# Fitting a minibinder to an aromatic, arginine-edged surface

The site posed a mixed chemical problem. Its leucines and aromatic rings offered nonpolar surface to cover, but they lay beside long, charged arginines and a strand with backbone groups available for hydrogen bonding. The target was a ribosomal protein/NADH dehydrogenase domain-containing protein from Harpellales, possibly a single domain of it, and the binder was a 90-residue helical design.

Target sequence: MLSKYQQLVQGLESGFASIKLKDSVKALTLNICQQSRSHGARHFWRENLPQLYYMNPNVKFTVNNSKEKIKPSIELETNSGKKVLDITGLSSQDIVRKLSEN

Starting binder: SEEKEEAAFTISTQLVFLITMIAGGEMEMTEEDIKEYIEEIVEEFELDEAIGEKLYELIKEYKEKYKEGKFDSVADLLKEMSEEIMKILQ

A model of the two together, with the target as the first chain:
Amino acid sequence: MLSKYQQLVQGLESGFASIKLKDSVKALTLNICQQSRSHGARHFWRENLPQLYYMNPNVKFTVNNSKEKIKPSIELETNSGKKVLDITGLSSQDIVRKLSEN
Amino acid sequence: SEEKEEAAFTISTQLVFLITMIAGGEMEMTEEDIKEYIEEIVEEFELDEAIGEKLYELIKEYKEKYKEGKFDSVADLLKEMSEEIMKILQ
Repeated sequence: MLSKYQQLVQGLESGFASIKLKDSVKALTLNICQQSRSHGARHFWRENLPQLYYMNPNVKFTVNNSKEKIKPSIELETNSGKKVLDITGLSSQDIVRKLSEN
Repeated sequence: SEEKEEAAFTISTQLVFLITMIAGGEMEMTEEDIKEYIEEIVEEFELDEAIGEKLYELIKEYKEKYKEGKFDSVADLLKEMSEEIMKILQ
């Protein structure tokens, strides 16, 4: 039986958001707001971003949690420029899928 | 208790991530923001309010330890916090 530590590491490495971002991705910025507690973007923040952070140690992660209502987005800084992904209305699973396509 | 172990794992990863992002300056959160983060966890996992208070105190303790360089890696932080969270969720 795996130790508790090994079980935790295994879960981080095998979860739905345990994906490798393309080598060209240098940074990821998540823009969310407090006014939309049930939005998929906030679920993504809690549930999926930890796995991405663990699996992509060379990528700089930033989260902007605004008190004002904003449209949620993900910004990717790449070698060829900045991409902005609109994640308004998406579920956390859809956000992961959209991210994996870029 | 497999369900409790899964919840403890999920909560541990969320709290460790929160600590590392705050301590690294990559995420700015007030005490109210941190409490809101915990409230969402308490609501999702249907936990007692008393457990939420224990999780908040644990974050404060380990955030300071992490800033003080008490852990060689994020993995070591995760290991220790997961043990504490399992005790809290018993």

Nothing here was measured: the structures were modelled, and every effect on binding was a computational judgment of the predicted interface. Each variant was built on the best design so far, called the reference, and compared with it.

## Helix 1 and its neighbors

At the outset, the binder's helix 1 lay across the target's L8, L12, R46, L49, P50 and Y53. The following loop met the target strand at V63, helix 2 faced W45 and the arginines, and helix 4 covered Y5 and L8.

With F9->Y + F17->W + M29->I + E44->S, predicted affinity fell. In the reference, F9 had rested on the target's L8, G11 and L12, F17 on L49, P50 and Y53, and M29 on W45, while E44 formed a salt bridge with R46. The variant could not be placed reliably, so its contacts were unknown and no single substitution could be blamed.

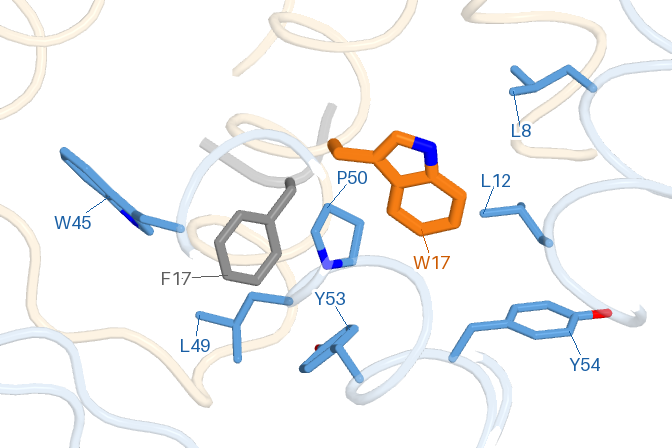
F17->W is shown near target L12, W45, L49, P50 and Y53, with the old side chain gray, the new one orange and target residues blue. The close-ups each come from a single predicted structure, whose polar contacts are dashed; the text goes by what most predictions agree on, which may be fewer bonds.

Q14->Y + I41->W + K79->T + S82->L was expected to reduce affinity greatly. Q14 had lain against the target's R46, which I41 only grazed, and K79 and S82 had met Y5 and L8, respectively. Bulky rings may have crowded the arginine, but this complex was also too uncertain to interpret.

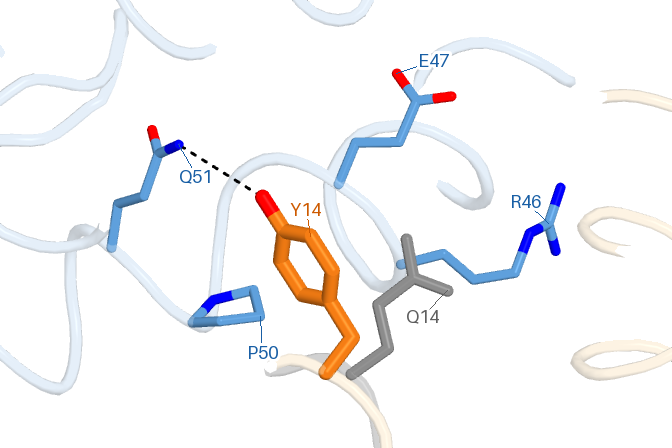
Q14->Y is shown with target R46, E47, P50 and Q51.

Q14->D alone sent predicted affinity sharply down. No dependable pose emerged to show what replaced the glutamine's contact with R46. An acid might seem a natural partner for arginine, but aspartate is shorter, lacks the amide's hydrogen-bond donor and may have been repelled by the target's E47.

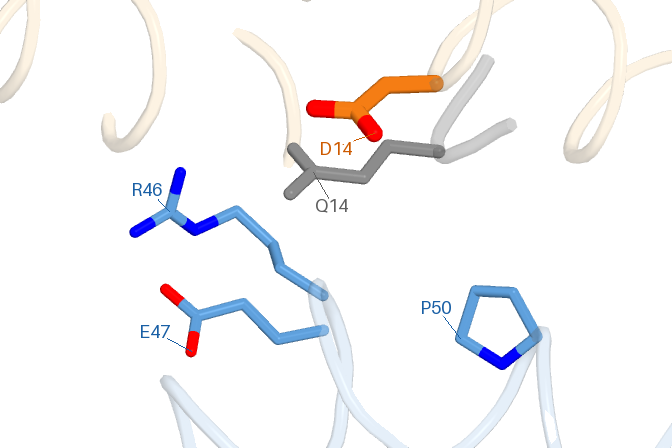
Q14->D is shown with target R46, E47 and P50.

## Helix 4 and the strand-facing loop

Predicted affinity rose with K79->E, and this variant became the reference. The helix 4 lysine had leaned on the target's Y5, whereas the glutamate made no persistent contact. Elsewhere, the binder's E26 and E36 gained hydrogen bonds to Y53 and N65, respectively, and M21 lost touch with T62. The charge reversal may have helped the binder settle differently, though local contacts did not explain the gain.

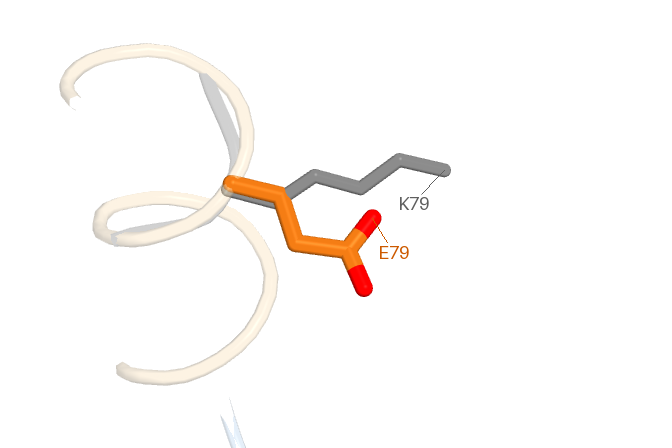
K79->E is shown with the old binder laid onto the new pose and no target residue near enough to draw.

E26->L was expected to reduce affinity. This loop glutamate had hydrogen-bonded to the target's Y53 and paired backbone to backbone with V63. Leucine lost both interactions and lay against K60, while the binder's E36 let go of N65. Nonpolar contact was apparently a poor exchange for hydrogen bonding here.

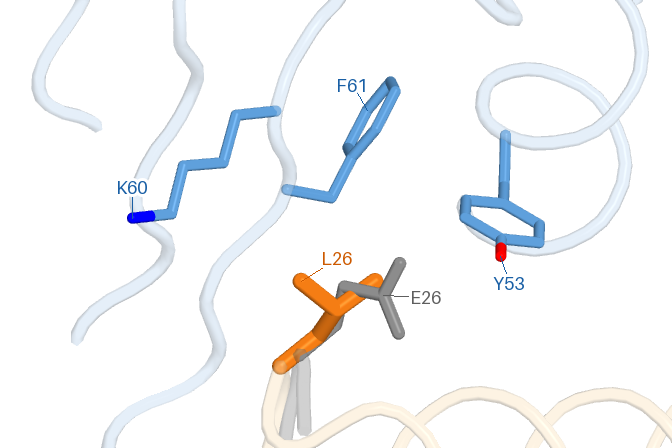
E26->L is shown with target Y53, K60 and F61.

## Helix 2 and the adjoining loop

For M27->I + E32->T + E36->S + Y37->W, predicted affinity dropped. I27 still met the target's W45 and V63, and W37 still covered W45 and R46. T32 lost a marginal contact with K67, and S36 gave up the glutamate's hydrogen bonds to Q34 and N65 and its salt bridge with R42. The binder's E79 gained a salt bridge with K4, but L78 left Y5 and the loop's backbone bond to V63 disappeared. The polar losses offered a plausible, unisolated cause.

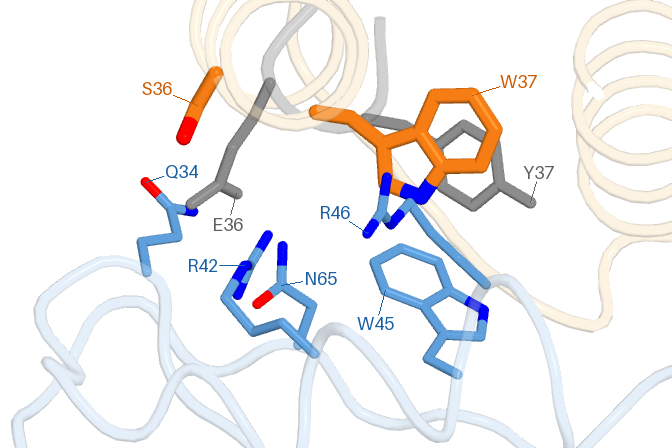
E36->S + Y37->W is shown with target Q34, R42, W45, R46 and N65.

T30->Y + E36->N + Y37->V + E40->D likewise lowered predicted affinity. Y30 found no lasting partner where threonine had brushed the target's K67, and N36 only skimmed Q34. V37 kept W45 but lost R46, and D40 bridged to R42 alone, where glutamate had reached both arginines. Shortening these side chains probably left R46 poorly engaged, although the backbone bond to V63 was lost too.

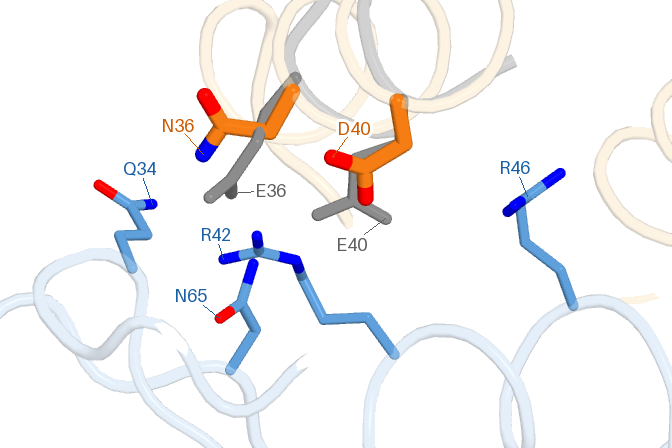
E36->N + E40->D is shown with target Q34, R42, R46 and N65.

## The strand edge and the nonpolar face

E26->Q was expected to enhance affinity and was carried forward. Glutamine preserved the backbone pairing with the target's V63 and traded the bond to Y53 for one to the backbone of F61. The binder's T20 took over hydrogen bonding to Y53, while contacts from F9 to Q7 and from E36 to N65 lapsed. An amide can donate a hydrogen bond as well as accept one, which probably suited the strand edge better than a carboxylate did.

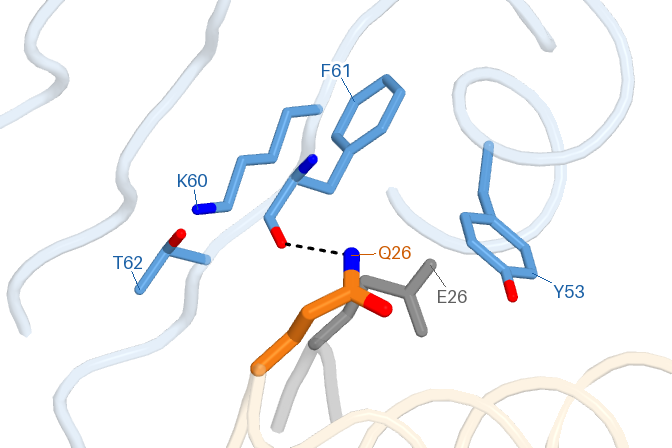
E26->Q is shown with target Y53, K60, F61 and T62.

Predicted affinity fell steeply with M21->L. The helix 1 methionine had fitted against the target's Y53, F61 and T62, but leucine made only glancing contact with F61 and V63. In this reference, the shorter, branched side chain seemed unable to settle against the same surface.

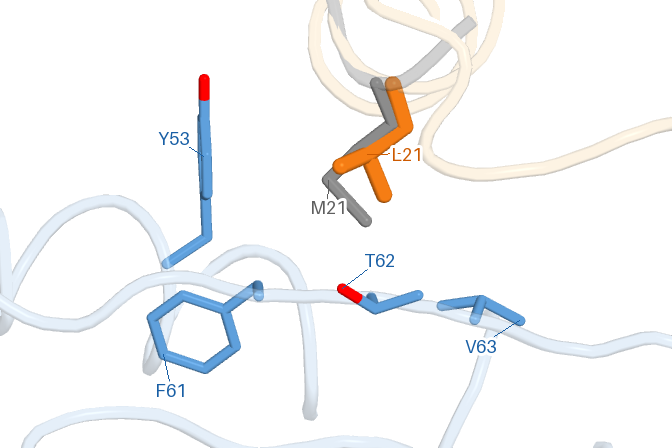
M21->L is shown with target Y53, F61, T62 and V63.

F9->V reduced predicted affinity. The phenylalanine by then spanned the target's Y5, L8 and V9, of which valine reached only L8. The bond from the binder's T20 to Y53 also vanished. Being nonpolar was apparently insufficient without the size to cover this patch.

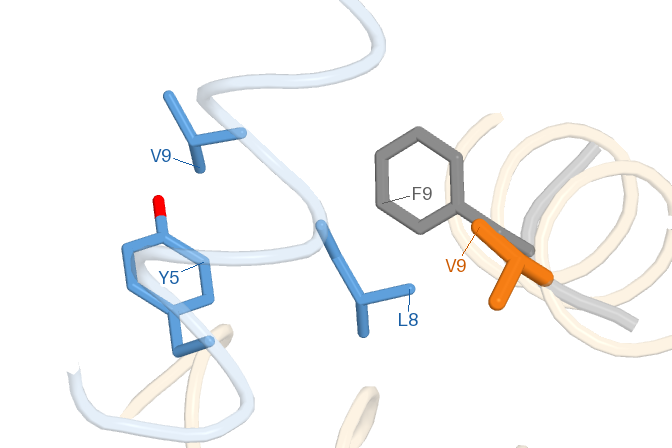
F9->V is shown with target Y5, L8 and V9.

A large fall in predicted affinity followed Q26->Y. Tyrosine retained the backbone pairing with the target's V63 and lay against K60 and F61, but forfeited the hydrogen bond to the F61 backbone. The binder's T20 lost its bond to Y53, although F9 and S82 picked up contacts with Q7 and K4, respectively. As with leucine, added packing did not seem to repay the lost polar interactions.

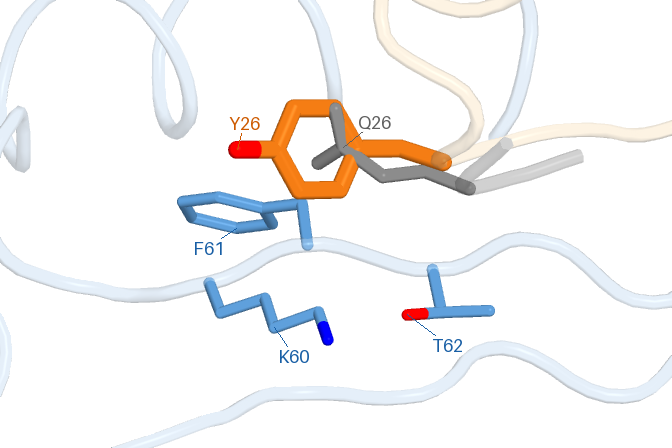
Q26->Y is shown with target K60, F61 and T62.

## The charged rim

D33->Q was expected to reduce affinity. The helix 2 aspartate had made a hydrogen bond to the target's Q34 and a salt bridge with K67, whereas glutamine merely brushed Q34 and N65. A short, charged side chain probably fitted these partners better.

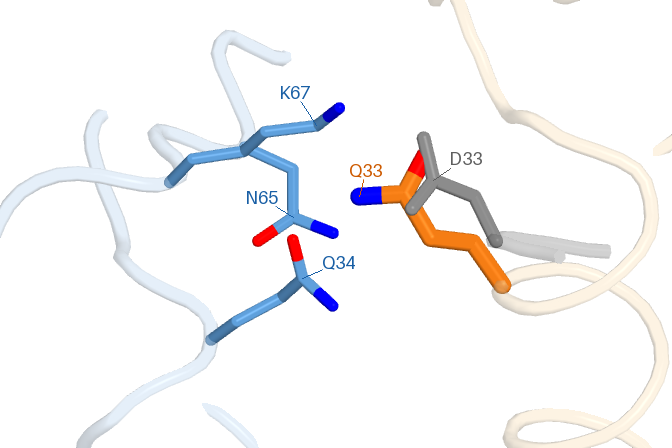
D33->Q is shown with target Q34, N65 and K67.

E44->Q left predicted affinity essentially unchanged, and the reference stood. The salt bridge with the target's R46 became a hydrogen bond, and the binder's Q14 slipped off that arginine. Glutamate had also sat near the target's acidic E47, so removing its charge may have relieved a repulsion while sacrificing an attraction.

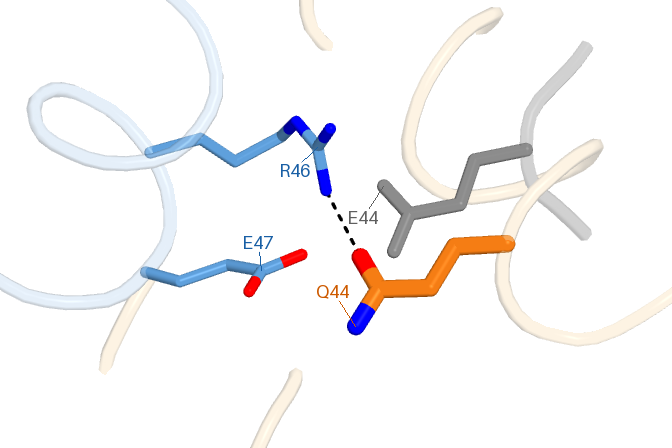
E44->Q is shown with target R46 and E47.

## The aromatic center and its border

With T13->M + M27->L + E36->Q + E83->K, predicted affinity rose, and the whole set entered the reference. Threonine had only grazed the target's P50, but M13 reached across L12, P50, Q51 and Y54, and the binder's L78 also gained Y54. L27 maintained contact with W45 and V63, position 36 remained marginal, and position 83 had no regular partner before or after. The added coverage by M13 was the likeliest explanation, but it was never tested alone.

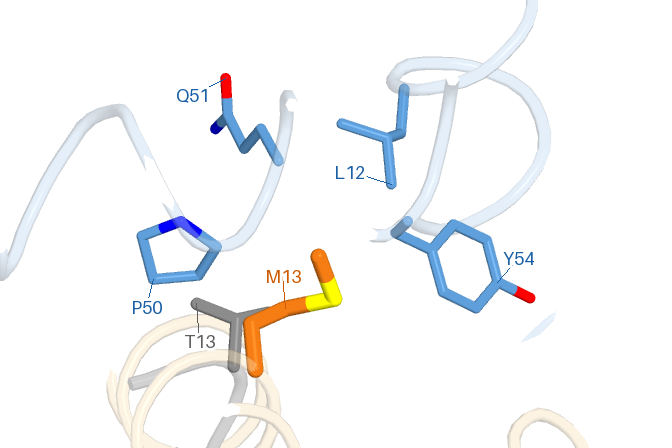
T13->M is shown with target L12, P50, Q51 and Y54.

Y37->F brought predicted affinity down. The ring still covered the target's W45 and R46, but the binder's M13 lost P50, and L78 lost Y5 and Y54, even as backbone-mediated hydrogen bonds linked M13 and F17 to Y54. The hydroxyl may have helped set the overall pose, though no direct bond accounted for its value.

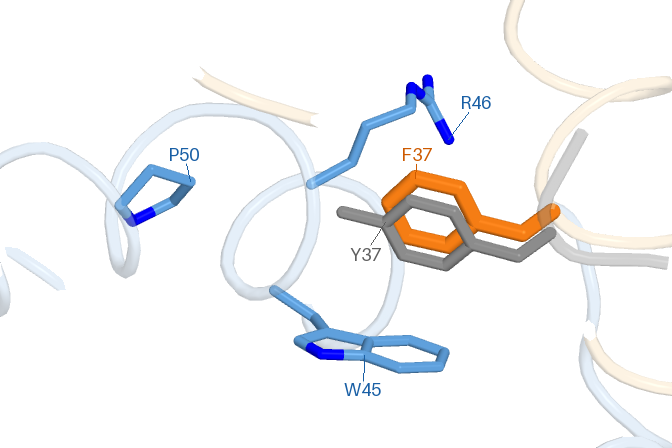
Y37->F is shown with target W45, R46 and P50.

M21->L, made on the current reference, was expected to enhance affinity and was kept. Leucine gave up methionine's contact with the target's T62 but this time sat properly against Y53 and F61, and the binder's F17 extended to V63. The same substitution had been strongly unfavorable before the changes at positions 13, 27, 36 and 83. Those presumably altered how the helix was seated, making leucine's fit dependent on its surroundings.

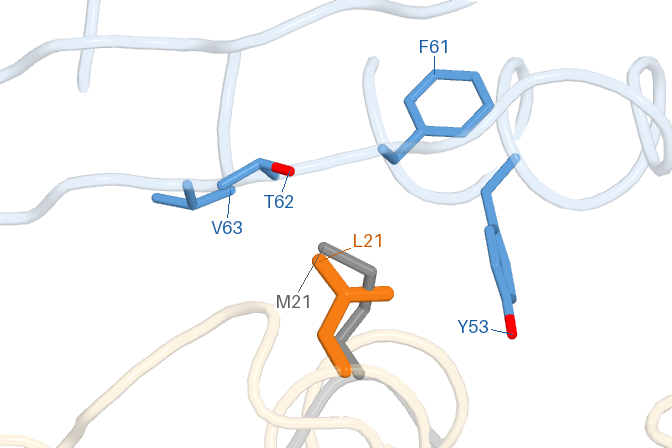
M21->L is shown with target Y53, F61, T62 and V63.

E44->D made no appreciable difference to predicted affinity and was not retained. Aspartate preserved both the salt bridge with the target's R46 and the unfavorable proximity to E47, suggesting that length mattered little here.

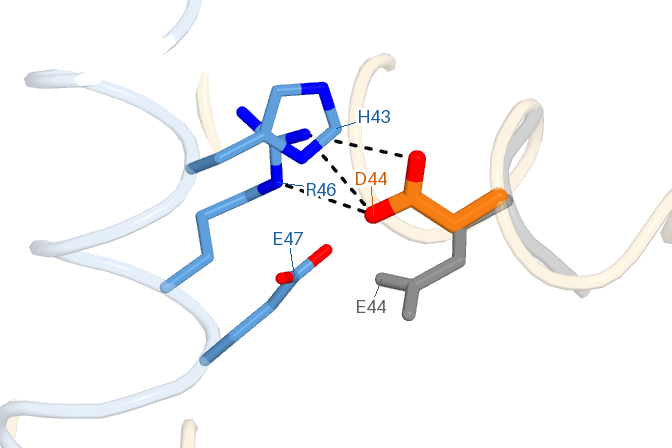
E44->D is shown with target H43, R46 and E47.

## What the target asks of a binder

The best design carried T13->M + M21->L + E26->Q + M27->L + E36->Q + K79->E + E83->K. Its predicted affinity was far above that of the start, and its interface was modelled with confidence.

Final binder: SEEKEEAAFTISMQLVFLITLIAGGQLEMTEEDIKQYIEEIVEEFELDEAIGEKLYELIKEYKEKYKEGKFDSVADLLEEMSKEIMKILQ

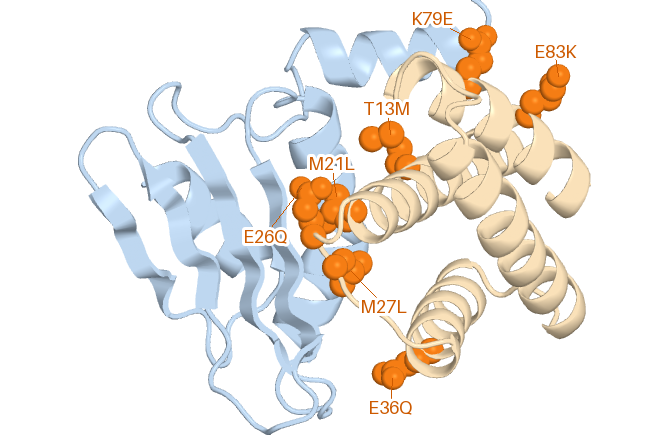
The whole final complex is shown with the target pale blue, the binder pale orange and side chains that differ from the start as orange spheres.

The predictions favored broad nonpolar coverage from the binder's helix 1: a large ring at 9 against the target's Y5, L8, V9 and L12, and F17 among W45, L49, P50, Y53 and V63. Methionine at 13 reached Y54, though its benefit was seen only in combination. Leucine at 21 suited Y53 and F61 only in the later background. Binder residues L27, M29 and Y37 covered W45, with tyrosine preferred to phenylalanine at 37.

Around this center, the predictions favored specific polar partners: the binder's Q26 along the backbone of F61 and V63, Q14 against R46, and D33 beside Q34. E40 reached both R42 and R46 and is probably worth keeping long. Glutamate was preferred to lysine at 79, while position 44 accepted glutamate, aspartate or glutamine.

The choices to avoid, on these predictions, were aspartate at 14, valine at 9, glutamine at 33, and leucine or tyrosine at 26, where packing came at the expense of hydrogen bonds.